The target is a ketosteroid isomerase-like protein from Gemmatimonadota.

Target sequence: MSMHTTPVDAVHAWIEAVNDADADRLVALSDARVEIIGPRGSVRGAEVLRDWLTRAGLTMQASRTFARGTAVVVHGRGVWRAPDGAVLGEQDVASRFVVEEGKIAAYERFDDLAAALARAGLAEEDEVSAG

Starting minibinder sequence: MSEEELQKYAFKMKNLYIEFAFEESNPAKVLRRVVREFLRRRGMSVEELERRVRGKERFVISMVLFFAELNPRFKFTDEDEEELLELFRELLKR

Backbone model:
Amino acid sequence: MSMHTTPVDAVHAWIEAVNDADADRLVALSDARVEIIGPRGSVRGAEVLRDWLTRAGLTMQASRTFARGTAVVVHGRGVWRAPDGAVLGEQDVASRFVVEEGKIAAYERFDDLAAALARAGLAEEDEVSAG
Amino acid sequence: MSEEELQKYAFKMKNLYIEFAFEESNPAKVLRRVVREFLRRRGMSVEELERRVRGKERFVISMVLFFAELNPRFKFTDEDEEELLELFRELLKR
């Protein structure tokens, strides 16, 4: 457990880096061997996050955060934009994180909050204050 | 090529996919442009790409889609994957 950064703080800083399109900060907030998990498999490596972010035009508007121990789930709204600012898409997203030593060690996206909570071993009672 | 090296290819292709998808919504048209630009930027012939990914085309396409789906605007069905895989194989022929 980090002496200086809670798992929730780490995840919120990570999301801020996404929203700032700050790929260097995003990588620095992630373990070098961060596991990125999706329905088609998983990969390891923080450099995956760098290029994932740099061309997406993505912002994430977190609305609910759930946490216990090293597990964090954030539910909110993802919006992505073309370089000229036009909104190309928008949807609800649920993101599961594992935080170790103040850095993101695993990241997994879900469409459904209940699925993300179940995967994380969390329940509605684990909700924390919105940041 | 090792799976790790193929993942790096798929990762680079995904970056181009996301870039071109700002301008084009048809996944097949996007993938055509992706392969063309990937080859151009690396100074690689289509024959060389075919040789490097031979037997692993599904792995490459699945990983491109995996990386793209990390962006919440992208969703692909299994049918989409099969269609893009077929196209990828066609693009690797001369």

Every structure and binding outcome described here comes from computation rather than experiment.

## K12Y and S62Y

What do tyrosines from K12Y in binder helix 1 and S62Y in helix 4 do? They are predicted to be tolerated, with essentially no change. Tyr12 gains a contact with target Arg55, and Tyr62 hydrogen-bonds to the backbone of target Arg40, a residue the serine only grazed. Binder Phe66 loses target Ile37, perhaps offsetting these gains. The starting design stays.

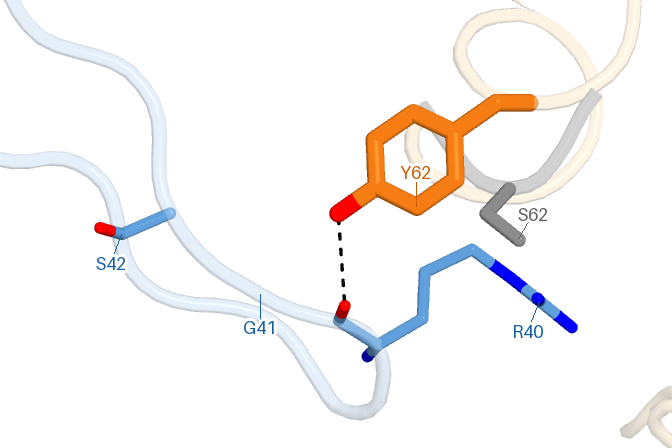
S62Y is shown with the old side chain in gray, the new one in orange, and target Arg40, Gly41 and Ser42 in blue. Throughout, dashed lines are the polar contacts of just the one model drawn; a bond that most other predictions lack is treated as absent in the text.

## F67K and T77W

How does the binder fare with F67K in helix 4 and T77W in the following loop? Predicted binding is weaker, and the mutant cannot be placed reliably. Binder Phe67 rested on target Val43 and Val48, a nonpolar patch that probably suits lysine poorly. Replacing Thr77, at the fringe of target Arg40, may also contribute. Neither substitution is kept.

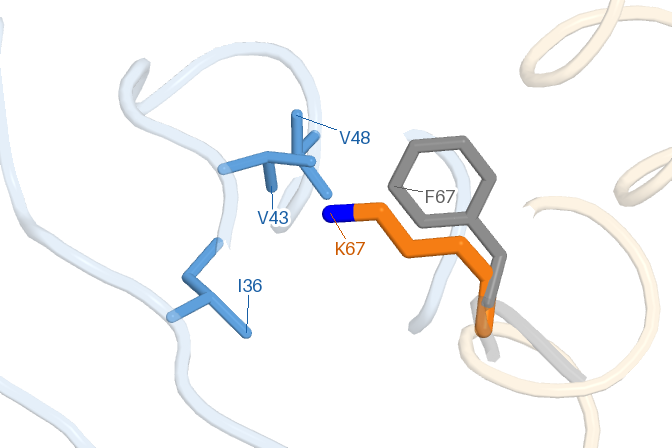
F67K is overlaid on the earlier pose beside target Ile36, Val43 and Val48.

## L65K and R73M

What about L65K in helix 4 with R73M in the loop? The pair is expected to hurt and is dropped. Binder Leu65 lay against target Arg40, and binder Arg73 against target Leu88. Lysine might repel Arg40, but the mutant's position is too uncertain to tell.

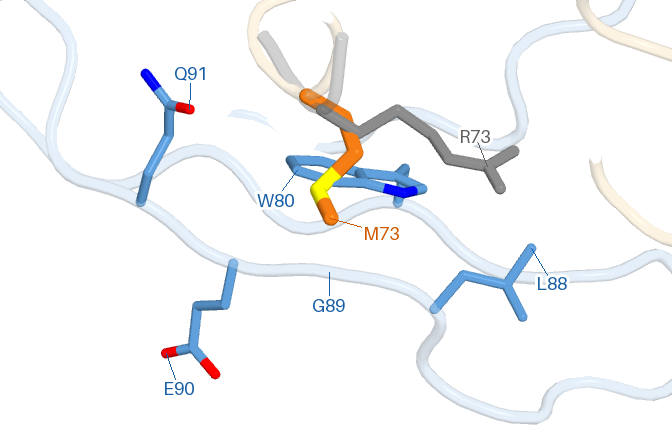
R73M is overlaid on the earlier pose near target Trp80 and Leu88.

## F11V and F22R

What happens when F11V and F22R replace two rings in helix 1? The modelled interaction gets stronger. Val11 still touches target Asp51, while Arg22 keeps the contact with target Leu88 and adds a salt bridge to target Asp84. Arginine's long stem and charged tip plausibly suit this mixed surface, though either substitution could be responsible. Both are carried forward.

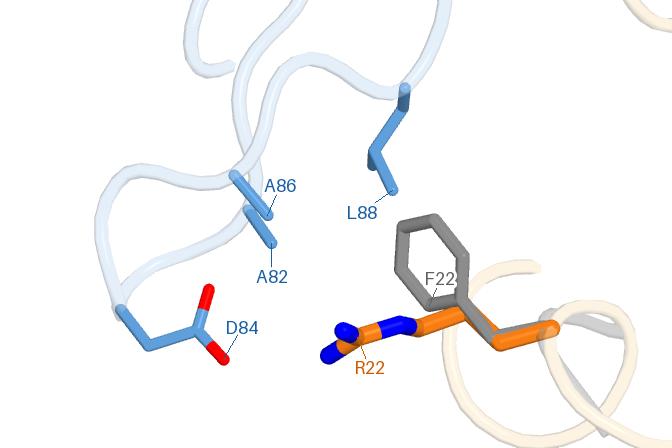
F22R appears near target Asp84 and Leu88, with the old binder laid onto the new pose.

## R73F

Does R73F alone, in the loop, make a difference? It is predicted to be advantageous and joins the best design so far. Where arginine leaned on target Leu88, Phe73 covers target Trp80, Gly89, Glu90 and Gln91. A flat, nonpolar ring seems to fit well beside the tryptophan. Binder Glu69 also settles against target Arg40, although binder Lys75 loses its salt bridge to target Asp111.

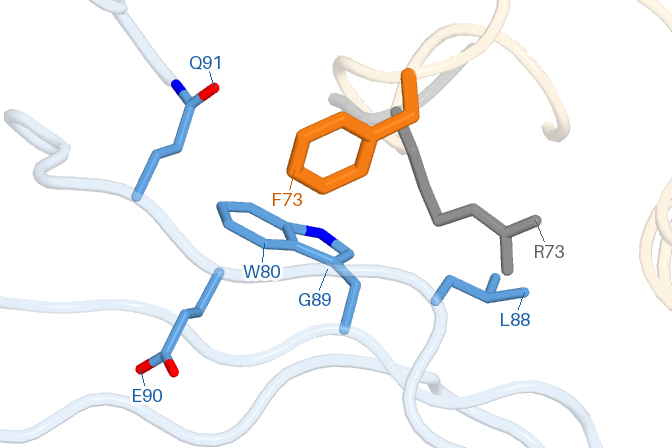
R73F is shown among target Trp80, Leu88, Gly89, Glu90 and Gln91.

## K8E, R22K and F66L

What follows from K8E and R22K in helix 1, plus F66L in helix 4? Predicted binding is much weaker, with no dependable pose, and all three are discarded. Binder Phe66 spanned target Gly38 and Arg40 through Val43, a glycine-rich stretch that leucine may cover less well. Glu8 could also repel target Asp51, and Lys22 might miss target Asp84.

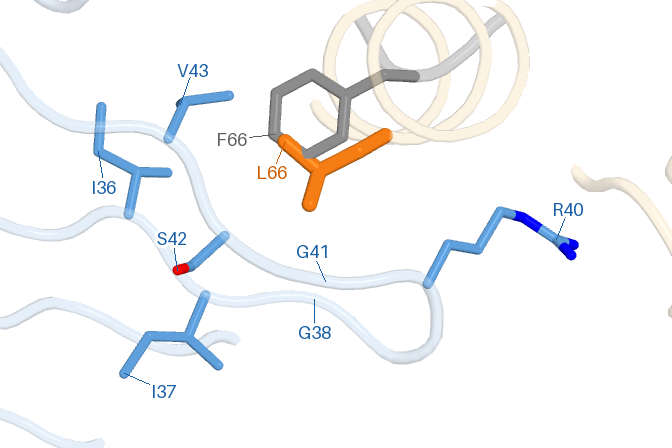
F66L faces the target stretch from Ile36 to Val43.

## V11F, E23K and F73R

Suppose V11F and F73R restore two starting residues while E23K reverses a charge in helix 1: what then? The modelled interaction gets weaker, so none is adopted. Phe11 reaches target Trp52 as well as Asp51, but Arg73 gives up the target's Trp80 patch for Leu88. Position 23 makes no lasting contact either way, while neighbouring Arg22 loses target Asp84 and Leu88. The result fits the earlier preference for Phe73.

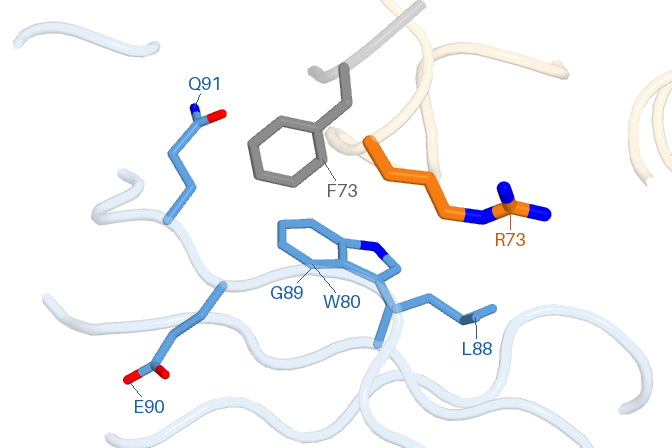
F73R is shown beside target Trp80 and Leu88 through Gln91.

## L65S, F66Y and F73A

How do L65S and F66Y in helix 4 combine with F73A in the loop? They are predicted to be very damaging and are left behind. No trustworthy pose emerges. Serine and alanine presumably sacrifice packing on target Arg40 and Trp80, respectively, while tyrosine's hydroxyl may be hard to fit near target Gly38.

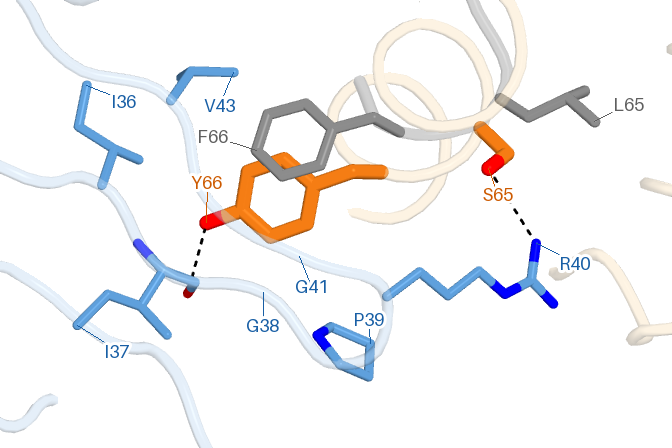
F66Y and L65S appear near target Gly38, Pro39 and Arg40.

## F66V and N71Q

What is the effect of F66V in helix 4 with N71Q in the loop? This mutant is expected to hurt binding and is not kept. The smaller Val66 holds target Arg40 and Gly41 but loses Gly38, Ser42 and Val43. Gln71 only brushes target Trp80, where asparagine sat firmly, and binder Phe73 loses target Glu90. Looser packing at either site could explain the result.

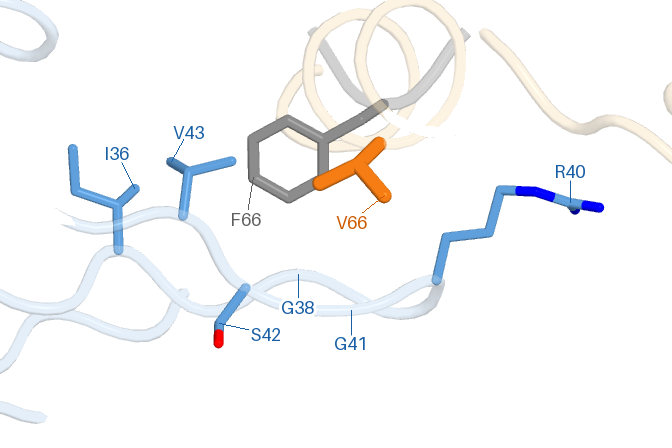
F66V is shown against target Gly38 and Arg40 through Val43.

## P72A and F73Y

How does the loop respond to P72A and F73Y? Predicted binding is weaker, so Pro72 and Phe73 stay. Proline contacted target Trp80, Gln91 and Arg109, whereas alanine scarcely reaches Trp80 and may leave the loop more flexible. Tyr73 keeps target Trp80 but trades Glu90 for Leu88. Binder Asn71 also slips off Trp80, suggesting a less snug loop overall.

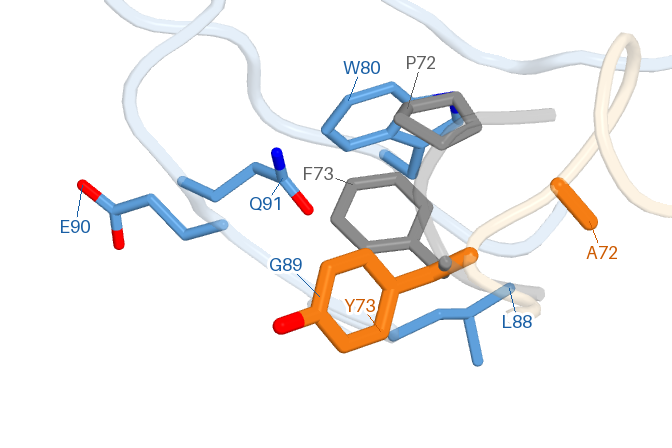
F73Y and P72A appear near target Trp80 and Gln91, with the old binder laid onto the new pose.

## F66Q, P72N and F76E

What if F66Q, P72N and F76E make helix 4 and the loop more polar? The modelled interaction gets far weaker, and the mutant, lacking a reliable pose, is dropped. Glutamine and asparagine replace rings that lay on target Val43 and Trp80, respectively. Binder Phe76 bonded to target Arg40 through its backbone, so glutamate need not improve that contact despite its opposite charge.

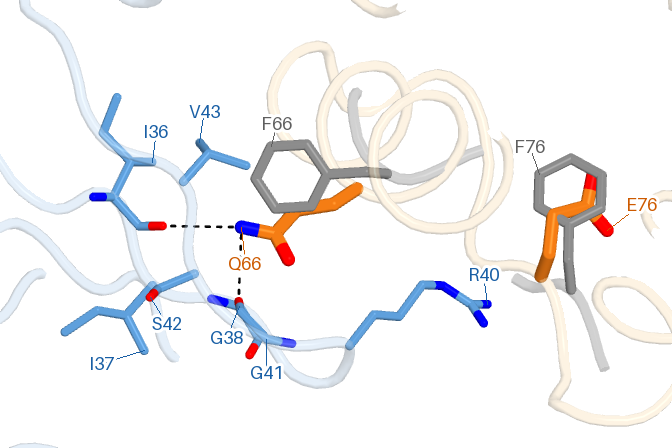
F66Q and F76E are shown along the target stretch from Ile36 to Val43.

## L65H, F73A and F76L

Where do L65H in helix 4 and the loop substitutions F73A and F76L lead? Together they are expected to hurt greatly, and none is retained. The binder's placement becomes uncertain. Removing the ring beside target Trp80 is a likely cost, though the other two substitutions could disturb contacts with target Arg40.

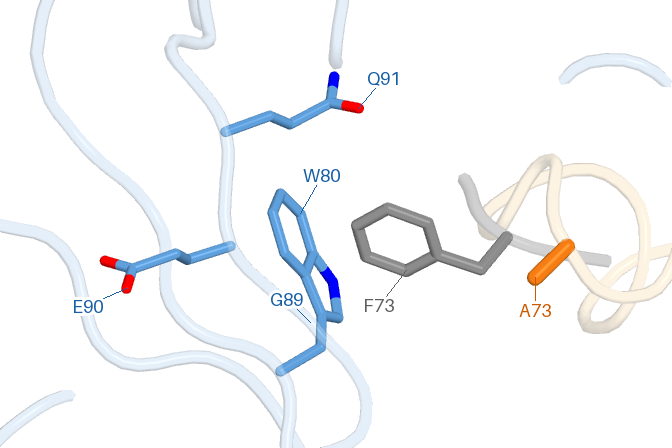
F73A is overlaid on the earlier pose by target Trp80, Gly89, Glu90 and Gln91.

## Q7W and N71W

What do the tryptophans of Q7W in helix 1 and N71W in the loop bring? They are predicted to be damaging and are set aside. Trp7 meets target Glu47 and Val48, where glutamine made little contact, and Trp71 extends from target Trp80 to Ala56 and Leu88. However, binder Asn15 loses target Arg55, and binder Phe73 loses target Glu90. The added bulk may displace existing contacts.

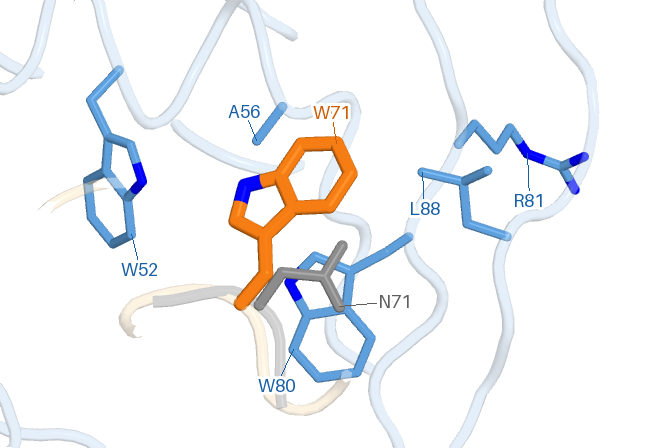
N71W is shown among target Trp52, Ala56, Trp80 and Leu88.

## F66V and F76W

How does F66V fare alongside the loop substitution F76W? Predicted binding is far weaker, with no clear pose, and the best design so far stands. Valine offers less surface to the target strand, and tryptophan might shift the binder backbone that bonds to target Arg40. The drop exceeds that of F66V with N71Q, so the partner substitution appears to matter.

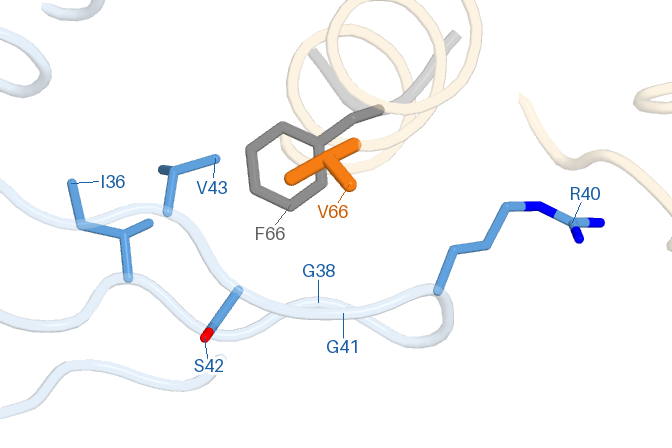
F66V appears beside target Arg40, Gly41, Ser42 and Val43.

## N15A and M63Y

What comes of N15A in helix 1 and M63Y in helix 4? They are expected to help, and both are carried forward. Each position keeps its partner, target Arg55 for Ala15 and target Val43 for Tyr63. Binder Gln7 gains target Val43 and binder Phe67 gains target Trp52. A closer fit may outweigh the new proximity of like charges between binder Lys12 and target Arg55.

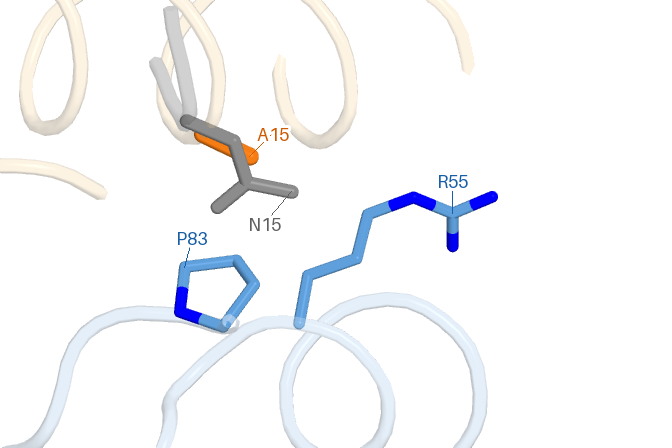
N15A is shown with target Arg55 and Pro83.

## E19D and F66V

On this new background, what do E19D in helix 1 and F66V in helix 4 do? The modelled interaction gets much weaker, so the mutant is not adopted. Asp19 forms a salt bridge with target Arg55 that glutamate lacked, and binder Lys14 pairs with target Asp51. Val66 keeps target Arg40 through Ser42, but both it and binder Gln7 lose target Val43. These mixed changes do not explain so large a drop.

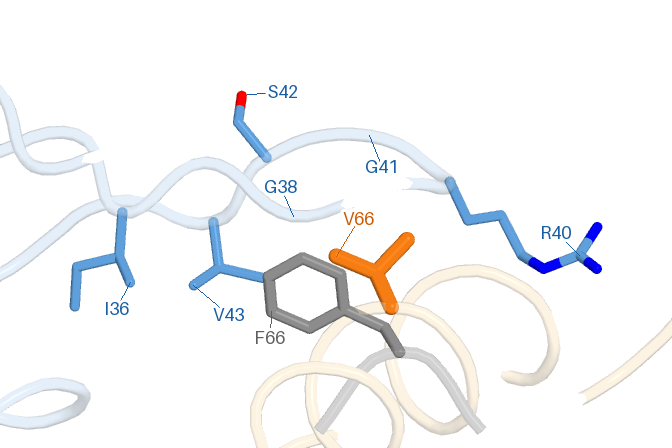
F66V faces target Ile36, Gly38 and Arg40 through Val43.

## K14G, E19D and F66V

What if K14G, in helix 1, accompanies E19D and F66V? Predicted binding is much stronger, and this mutant becomes the best design so far. Asp19 and Val66 make the same contacts as in the previous mutant, which differs only at position 14, so K14G accounts for the reversal in this setting.

Binder Lys14 only skimmed target Trp52, Arg55 and Ala56, and glycine makes no stable contact. Removing a long, positive side chain near Arg55 may let helix 1 settle differently. Binder Lys12 now pairs with target Asp51 instead of approaching Arg55, binder Val11 reaches target Val48, and binder Gln7 hydrogen-bonds to the backbone of target Arg44. Binder Arg22, meanwhile, gives up target Asp84 and Leu88.

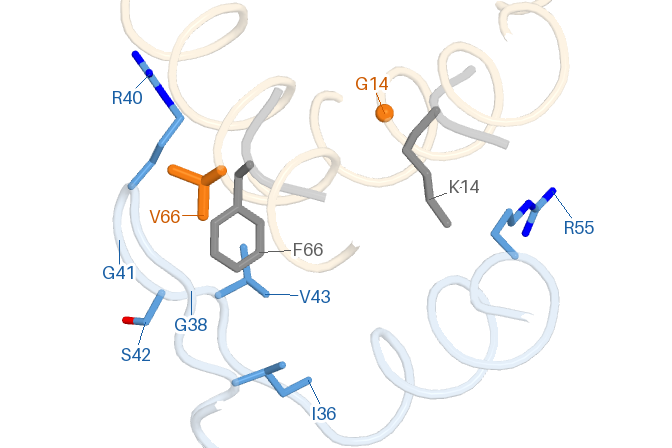
F66V and K14G are shown with target Arg40 through Val43 and Arg55.

## V66T and T77W

How do V66T in helix 4 and T77W in the loop compare? They are predicted to be damaging and are not kept. Thr66 touches the same target residues as valine, Arg40 through Ser42, but its hydroxyl may be costly to bury. Trp77 loses threonine's faint contact with target Arg40. Binder Ala15 gains a backbone hydrogen bond to target Arg55, and the contacts leave the cause unclear.

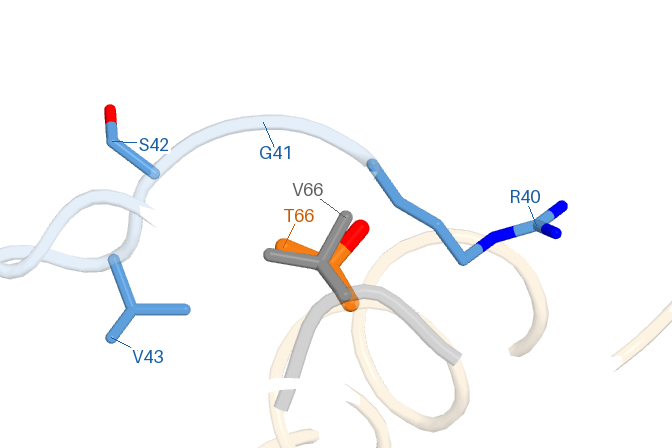
V66T appears beside target Arg40, Gly41, Ser42 and Val43.

## What the predictions favor

The best design overall carries F11V, K14G, N15A, E19D, F22R, M63Y, F66V and R73F. Its interface is modelled with confidence, and its predicted binding is much stronger than that of the starting design.

Final sequence: MSEEELQKYAVKMGALYIDFAREESNPAKVLRRVVREFLRRRGMSVEELERRVRGKERFVISYVLVFAELNPFFKFTDEDEEELLELFRELLKR

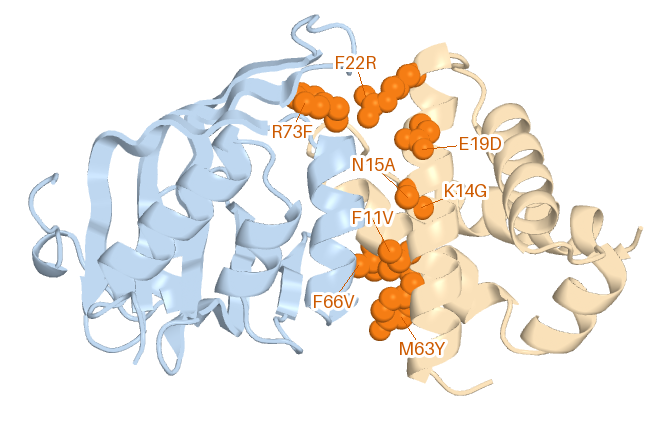
The final complex shows the target in pale blue, the binder in pale orange and the substituted side chains as orange spheres.

The predictions favor a largely nonpolar face on binder helix 4, with Tyr63 on target Val43, Phe67 on target Val48 and Trp52, and Leu70 on target Ile36 and Trp52. Target Arg40 is held by packing from binder Leu65 and Val66, salt bridges from Glu69 and Glu81, and the backbone of Phe76. Beside target Trp80, the binder loop does best with rigid Pro72 and aromatic Phe73.

On helix 1, the predictions favor small residues at positions 11, 14 and 15, along with complementary charges: Lys12 for target Asp51 and Asp19 for target Arg55. Valine at binder position 66 is favored only together with Gly14 and Asp19. Mutants with lysine at 65 or 67, polar side chains at 66, or added tryptophans all fare worse, so these are choices to avoid, though each is seen only alongside other substitutions.